Student: The target is acyl carrier protein from Actinomycetes: MSERVPTSTRDEVRQRILDWLGEELGDPHITGADNFLELGGHSMMAIELKTRIAREYGLSIGLADLFQRSISVAVARAEDGKATV

The starting antibody Fv, numbered sequentially along each chain, is: VH: DVQLQESGPSLVKPSQTLSLTCSVTGDTRSVRALSWIRKFPGNRLEYMGYVLYGGNAGYNPSLKSRISITRDTSKNQYYLDLNSVTTEDTATYYCANNALAYWGQGTLVTVSA VL: DIVLTQSPATLSVTPGNSVSLSCRASQSIFVALHWYQQKSHESPRLLIKYVTTLESGIPSRFSGSGSGTDFTLSINSVETEDFGMYFCQQNLIPLYTFGGGTKLEIK

Folding the sequences together gives this model.
């Protein structure tokens, strides 16, 4: 069953995403205020990121949020528990 | 809002290097990765390549030996160099952000003797 | 390379009628398919992103459908300002590619 994801875990997820994107995109100055697509992300990266975060933290990030909003907002809006199909 | 604008020569001779600049103004953080695209006289669009904030670039294999895409972060400018041009490189050249949502106005470059 | 094939190459229509434009991908691109309009002497204009999402400011007479390899742009009740070139584009992985385009012209 789904587990409740605490706020401190969302802070950890956000930082994990920033570190990963910084490494993958070669951009050491990424912040939670940045947008995934504007940084140079593409659709396959987004799918991988969503899959990894859902598996590792039980948090389902919306792809639309990732494309249209800041990273911080996308993490804050992510749904607890495993993604439904 | 963000604005992109291409600049450079409109006429280049065969075998020379085509050099263009894309200047980004306004919300420059929305363009941390920059793409170059060109449109040939027959209305065919070709994605030429990109450069990321840290300087890593990727190029269309058809252009790989001739193309270089770079940037100067202090000037918010991005550069396209295409070496050894021929008349087949005559096209309108555009810069755009990674999402391809913001485009410059385009600059027509004619390669002719 | 992911090849995008658009059909028809040219589509003639009387204003007020509806049309559909096709884009087919050489391999599955899931929903990483976007539509652009380009009028003479203008830059490409993003119409629809990720198959179905209208870009801000785009009239609701434009819509998109499909997934995987087969995609359609529909224009309900074509208006005179809609004439021009239409391109599909994929952003599944770099390097992005464009379709060959469909010219929408007045009948």
């Amino acid at each position: 069953m789904s587990e409740r994801v605490p706020t401190s875990t969302r802070d950890e997820v956000r930082q994990r995403i920033l570190d990963w994107l910084g490494e993958e995109l070669g951009d050491p100055h990424i912040t939670g205020a940045d947008n995934f697509l504007e940084l140079g992300g593409h659709s396959m990266m987004a799918i991988e990121l969503k899959t990894r975060i859902a598996r590792e933290y039980g948090l389902s990030i919306g792809l639309a949020d990732l494309f249209q909003r800041s990273i911080s907002v996308a993490v804050a809006r992510a749904e607890d528990g495993k993604a439904t199909v | 809002d963000v604005q992109l604008q291409e600049s450079g020569p409109s006429l280049v001779k065969p075998s020379q290097t085509l050099s263009l600049t894309c200047s980004v103004t306004g919300d420059t953080r929305s363009v941390r990765a920059l793409s170059w695209i060109r449109k040939f006289p027959g209305n065919r669009l070709e994605y030429m390549g990109y450069v990321l904030y840290g300087g890593n670039a990727g190029y269309n294999p058809s252009l790989k030996s001739r193309i270089s895409i770079t940037r100067d972060t202090s000037k918010n400018q991005y550069y396209l160099d295409l070496n050894s041009v021929t008349t087949e490189d005559t096209a309108t050249y555009y810069c755009a952000n990674n999402a391809l949502a913001y485009w410059g106005q385009g600059t027509l470059v004619t390669v002719s003797a | 390379d992911i090849v995008l094939t658009q059909s028809p190459a040219t589509l003639s229509v009387t204003p007020g009628n509806s049309v559909s434009l096709s884009c087919r991908a050489s391999q599955s691109i899931f929903v990483a398919l976007h539509w652009y309009q380009q009028k003479s002497h203008e830059s490409p204009r993003l119409l629809i992103k990720y198959v179905t999402t209208l870009e801000s400011g785009i009239p609701s007479r434009f819509s998109g459908s499909g997934s995987g390899t087969d995609f359609t742009l529909s224009i309900n009740s074509v208006e005179t300002e809609d004439f021009g070139m239409y391109f599909c584009q994929q952003n599944l992985i770099p390097l992005y590619t464009f379709g060959g385009g469909t010219k929408l012209e007045i009948k």

Tutor: Every structure and binding outcome here comes from computation rather than experiment.

Student: With H: and L: marking the binder's heavy and light chains, and target residues unprefixed, is binding diminished in the H:L52Q, L:P94Q variant?

Tutor: No, predicted binding is about the same. H:Q52 rests against L25 as the leucine does, and L:Q94 adds a hydrogen bond to H42. Nearby contacts come and go, with L:L92 losing its backbone bond to H42, so gains and losses may cancel. The starting design remains the running best.

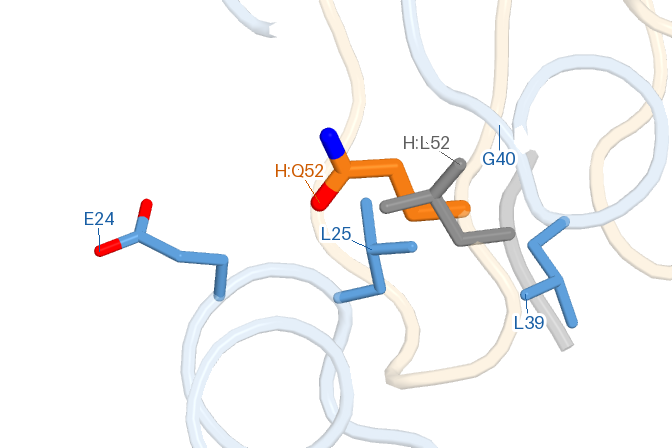
H:L52Q near L25 and L39, with the old side chain gray, the new one orange and target residues blue. Dashes in these pictures mark polar contacts in a single prediction; the text follows the consensus of the predictions, so the two can differ.

Student: What happens to binding with H:A33D and L:A32T?

Tutor: Predicted binding drops sharply, and the variant cannot be placed reliably on the target. Originally H:A33 grazes E38, L39 and G40, and L:A32 grazes S43. An aspartate beside E38 could be repelled, and either larger side chain could crowd its neighbors, but both ideas are inferences.

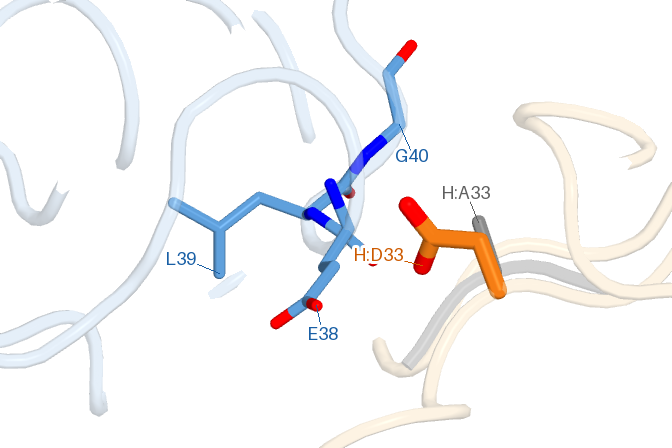
H:A33D laid onto the earlier design's pose, beside E38, L39 and G40.

Student: Which direction does binding move with H:R29Y and L:Y96N?

Tutor: Downward, in the prediction. H:R29, in CDR-H1, forms a salt bridge with D34 and a hydrogen bond to the backbone of target H29; the uncharged tyrosine keeps neither. In CDR-L3, asparagine gives up the packing of L:Y96 against H42. Either loss could contribute.

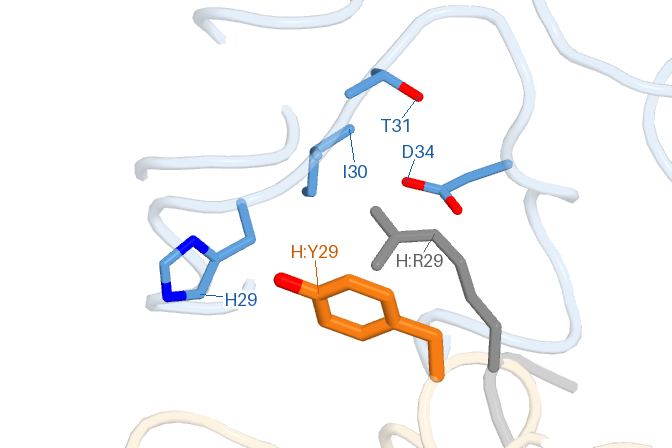
H:R29Y with target residues H29, I30, T31 and D34.

Student: Rate H:R32S with H:A99S: helps, hurts, or neutral?

Tutor: It hurts predicted binding. H:R32 pairs with D27, lies against L39 and bonds backbone to backbone with E38, whereas serine only brushes that surface. Neighboring H:R29 and H:S30 also let go. H:S99 trades alanine's contact with L37 for a hydrogen bond to E38, apparently too little to offset a loosened CDR-H1.

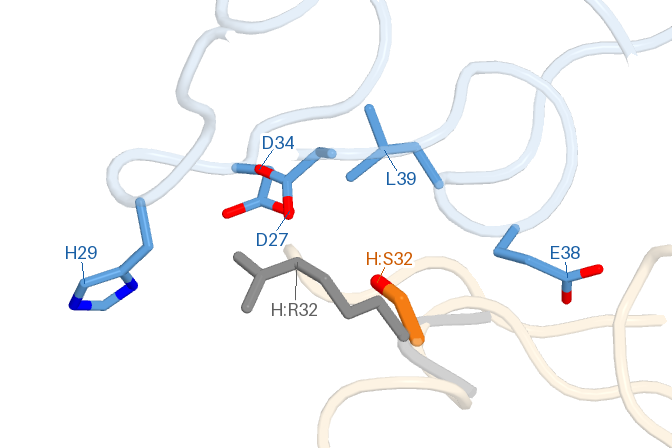
H:R32S with D27, E38 and L39 among the surrounding target residues.

Student: Is binding diminished in the L:A32L, L:P94D variant?

Tutor: Yes, predicted binding is greatly diminished. Leucine presses against S43, which alanine only skims, and aspartate keeps proline's contact with H42. However, L:Y50 loses its hydrogen bond to S43, L:I93 leaves M44, and L:Y96 leaves H42. The added bulk or charge may disturb how the light chain sits.

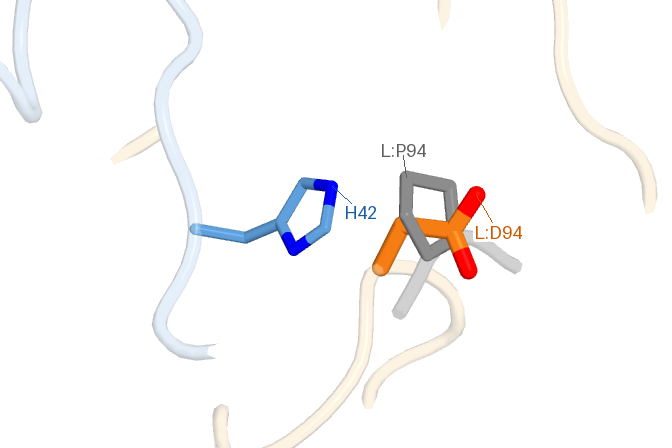
L:P94D beside target H42.

Student: Suppose H:N98G and L:Y50R go in. What happens to binding?

Tutor: It is predicted to fall steeply, with no dependable arrangement of the complex. H:N98, in CDR-H3, lies against G40 and hydrogen bonds to the backbones of L37 and G41. An amide suits such exposed backbone, and glycine has no side chain to offer. L:Y50R also removes a ring that meets F67, so the blame cannot be separated.

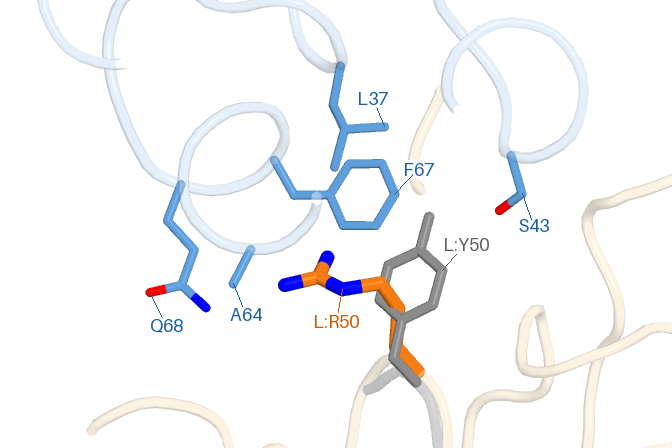
L:Y50R laid onto the earlier design's pose, near L37, S43 and F67.

Student: Which way does binding move with L:Y50A and L:L92R?

Tutor: Far downward, as modelled. L:A50 still touches F67 but cannot make tyrosine's hydrogen bond to S43. L:R92 retains leucine's backbone bonds to H42 and M44 and its packing against M44. With so much preserved, the contacts explain the large drop poorly, though a small alanine and a charged arginine may be weak partners for these hydrophobic residues.

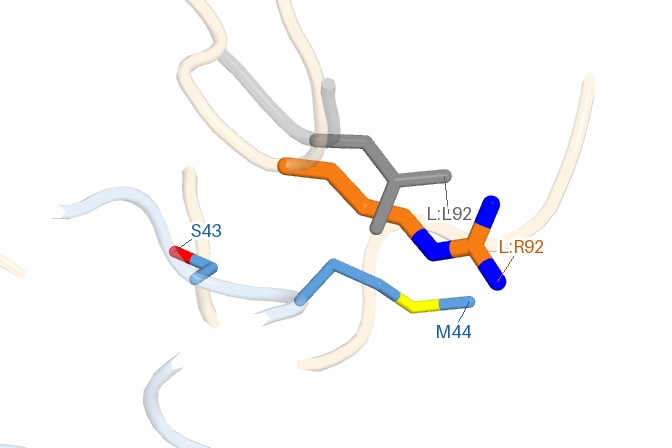
L:L92R beside S43 and M44.

Student: Does H:L52P with L:N91T help, hurt, or make no difference?

Tutor: It hurts predicted binding badly. L:N91 holds S43 through backbone and side-chain hydrogen bonds, which all vanish with threonine. Proline in CDR-H2 scarcely reaches L25, where leucine sits snugly, and H:R29 and H:S30 lose their contacts too. Both new residues restrict backbone shape, so the loops may be shifting.

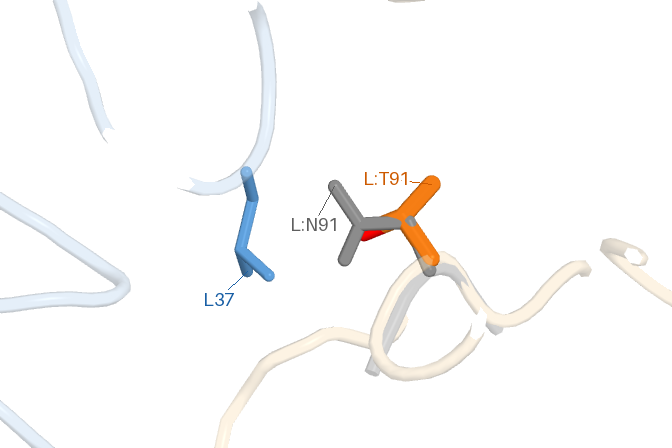
L:N91T near L37, with the old binder laid onto the new pose.

Student: Is binding diminished with L:L92V and L:Y96R?

Tutor: Yes, it is computed to weaken. Valine keeps the packing and backbone bond with M44 and also meets S43, but the bond to H42 goes. L:R96 finds no lasting partner where tyrosine leans on H42, and L:I93 slips off M44. CDR-L3 seems to fit this stretch less well.

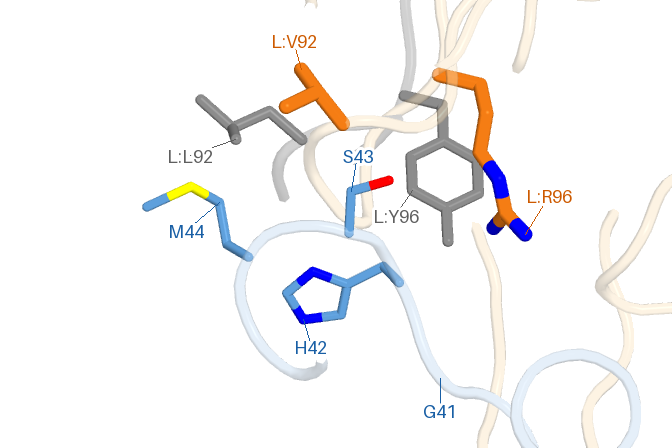
L:L92V and L:Y96R with target residues G41, H42, S43 and M44.

Student: What happens to binding after H:G54V and L:T53A?

Tutor: Predicted binding decreases. H:G54 bonds backbone to backbone with G26, while valine merely rests against it. Glycine may allow a turn in CDR-H2 that valine resists. L:T53 and its alanine replacement both just skim Q68, which points toward the heavy-chain change without isolating it.

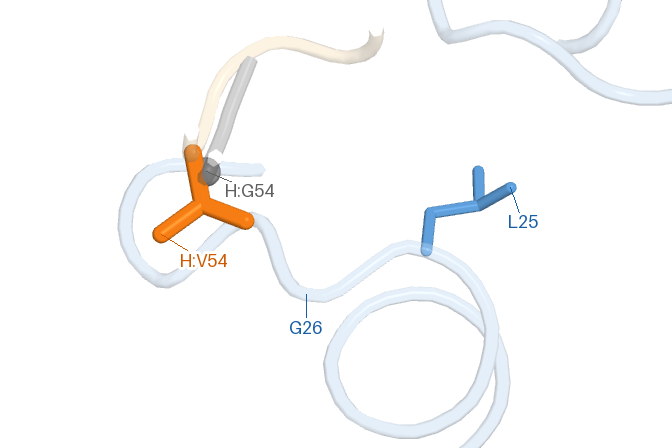
H:G54V beside L25 and G26.

Student: Which direction does binding take with H:R29F and H:Y53R?

Tutor: Steeply downward, by prediction. Phenylalanine loses arginine's polar links to target H29 and D34. H:Y53 lies against D27 and H29, but H:R53 hardly reaches D27, so an opposite charge nearby does not guarantee a salt bridge. Farther off, H:A99 leaves L37 and L:Y50 loses its bond to S43.

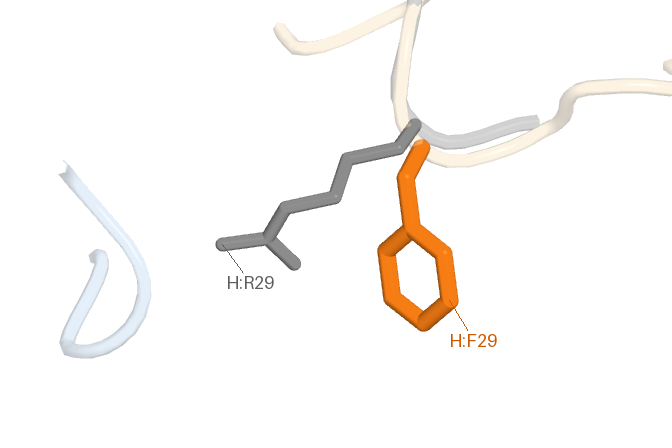
H:R29F with the old binder laid onto the new pose and no target residue close enough to draw.

Student: Rate L:K49N with L:Y96S: helps, hurts, or neutral?

Tutor: Roughly neutral for predicted binding. The framework residue L:K49 has only a glancing contact with Q68 to lose. Serine gives up the packing of L:Y96 against H42 at no evident cost, suggesting that this ring is dispensable. The running best is still the starting design.

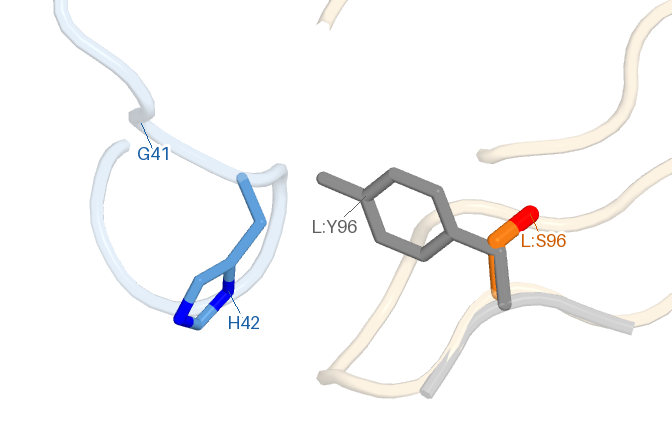
L:Y96S near target G41 and H42.

Student: Is binding diminished in the H:R29K, H:N98R variant?

Tutor: Yes, the prediction is weaker binding. Lysine preserves the charge of H:R29 but not its contacts with target H29 and D34. H:R98 only grazes G40 and lacks asparagine's bonds to the L37 and G41 backbones. Side-chain length and hydrogen-bond geometry probably matter more here than positive charge.

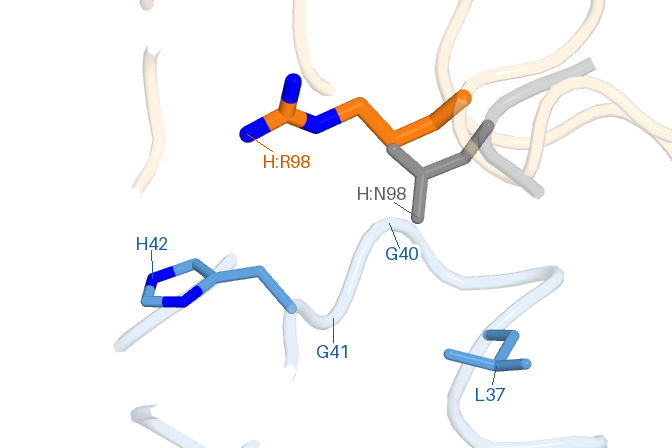
H:N98R with target residues L37, G40, G41 and H42.

Student: If H:Y53H and L:Y50H are introduced, what happens to binding?

Tutor: Predicted binding increases, and this variant becomes the running best. H:H53 stays against D27 but leaves target H29; L:H50 stays against F67 but drops the bond to S43. Meanwhile L:F30 gains hydrophobic contact with I47. The smaller rings may let the binder settle differently, though neither change can be credited alone.

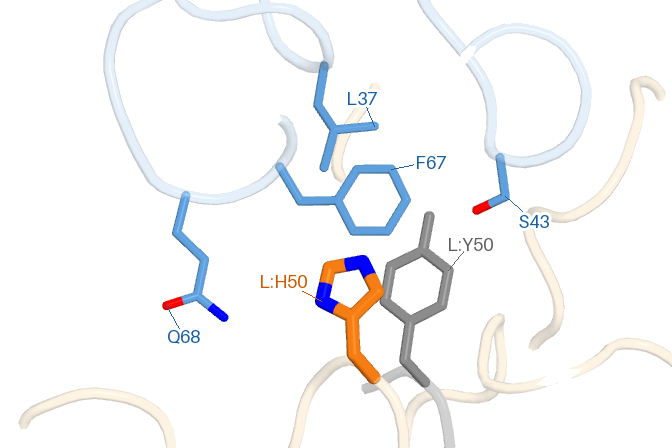
L:Y50H among L37, S43, F67 and Q68.

Student: With those histidines kept, which direction does binding move with H:R29F and L:A32S?

Tutor: Downward from the running best, as predicted. L:S32 turns alanine's faint contact with S43 into a hydrogen bond, but H:F29 gives up target H29 and D34 and only brushes E38. H:R32 picks up a salt bridge to D34, yet the gains apparently fall short.

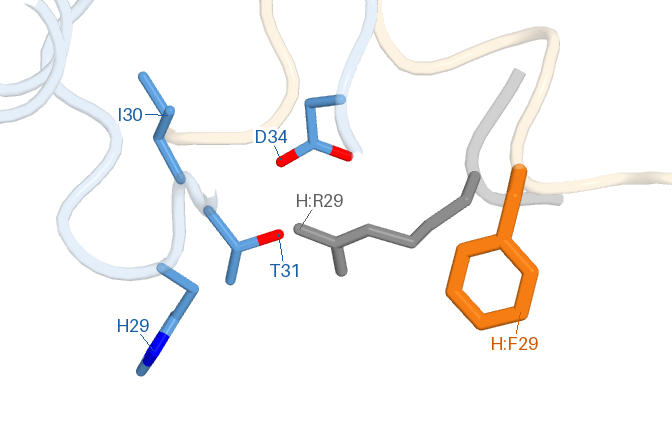
H:R29F near target H29, I30, T31 and D34.

Student: How do H:V31T and L:N91D rate: helpful, harmful, or neutral?

Tutor: Helpful for predicted binding, so both join the running best. L:D91, close to asparagine in shape, preserves the backbone and side-chain bonds to S43. Neither H:V31 nor H:T31 has a stable target contact. L:F30 now reaches L63, while H:R32 loses L39 and its backbone bond to E38. These contacts do not clearly explain the gain.

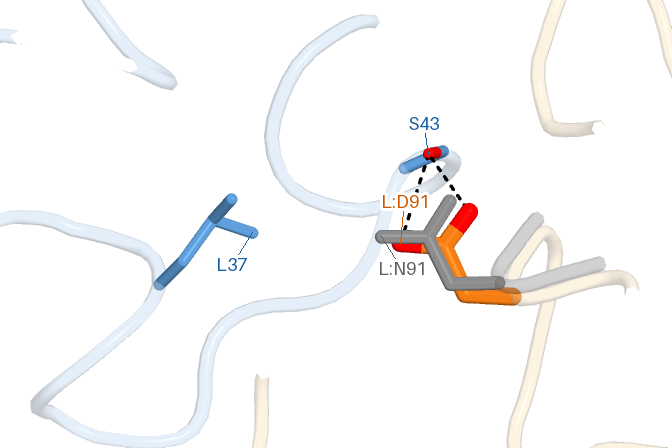
L:N91D beside L37 and S43.

Student: On that background, is binding diminished by H:S30H and L:Y96K?

Tutor: No, predicted binding is enhanced, and both changes are kept. H:H30 retains serine's packing against E38 and adds a hydrogen bond, plausibly because histidine's donor reaches farther. Lysine gives up tyrosine's contact with H42, and L:L92 loses its bond there, while H:R32 regains L39. The E38 bond is a plausible but unisolated cause.

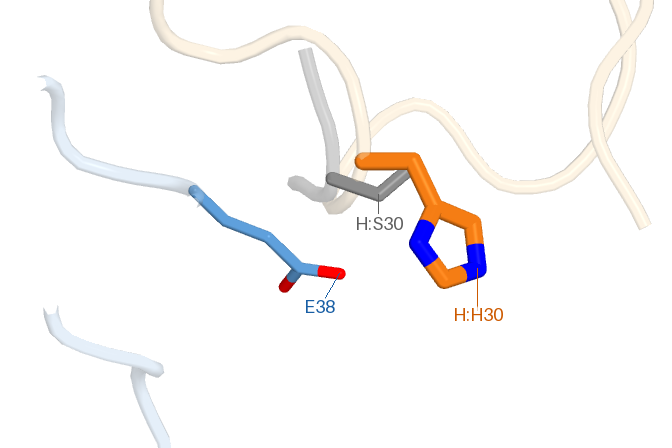
H:S30H beside E38.

Student: Which design is best overall?

Tutor: The one carrying H:S30H, H:V31T, H:Y53H, L:Y50H, L:N91D and L:Y96K. It is predicted to bind far better than the start, with a confidently modelled interface. Its sequence is: VH: DVQLQESGPSLVKPSQTLSLTCSVTGDTRHTRALSWIRKFPGNRLEYMGYVLHGGNAGYNPSLKSRISITRDTSKNQYYLDLNSVTTEDTATYYCANNALAYWGQGTLVTVSA VL: DIVLTQSPATLSVTPGNSVSLSCRASQSIFVALHWYQQKSHESPRLLIKHVTTLESGIPSRFSGSGSGTDFTLSINSVETEDFGMYFCQQDLIPLKTFGGGTKLEIK

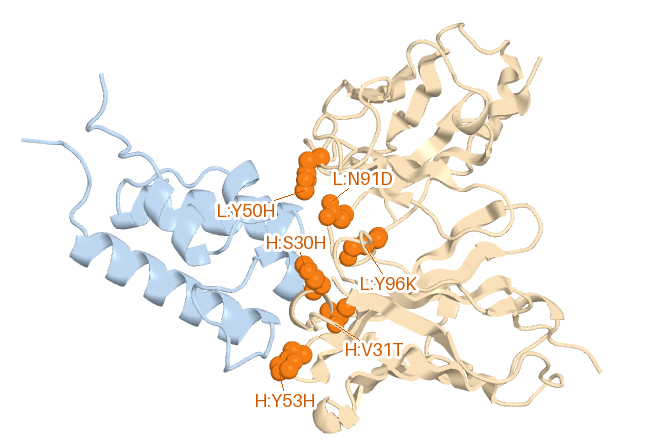
The final complex, with the target pale blue, the binder pale orange and side chains that differ from the start as orange spheres.

Student: What does this target want from a binder?

Tutor: The predictions favor compact polar side chains at the center: asparagine at H:98 for the L37 and G41 backbones, and aspartate or asparagine at L:91 for S43. Along the acidic edge, they favor H:R32 pairing with D27, H:H53 resting against it, and a hydrogen-bond donor such as H:H30 at E38.

The hydrophobic residues are met by leucines and rings: H:L52 at L25, L:L92 at M44, L:F30 at I47 and L63, and L:H50 at F67. L:96 needs no ring.

Because the changes come in pairs, the warnings are inferences. The predictions favor keeping H:A33, L:A32 and H:G54 small, and avoiding proline at H:52, threonine at L:91, and arginine at H:53, H:98, L:50 or L:92. They also favor retaining H:R29: every variant replacing it fares worse, although it has no steady contact in the final complex.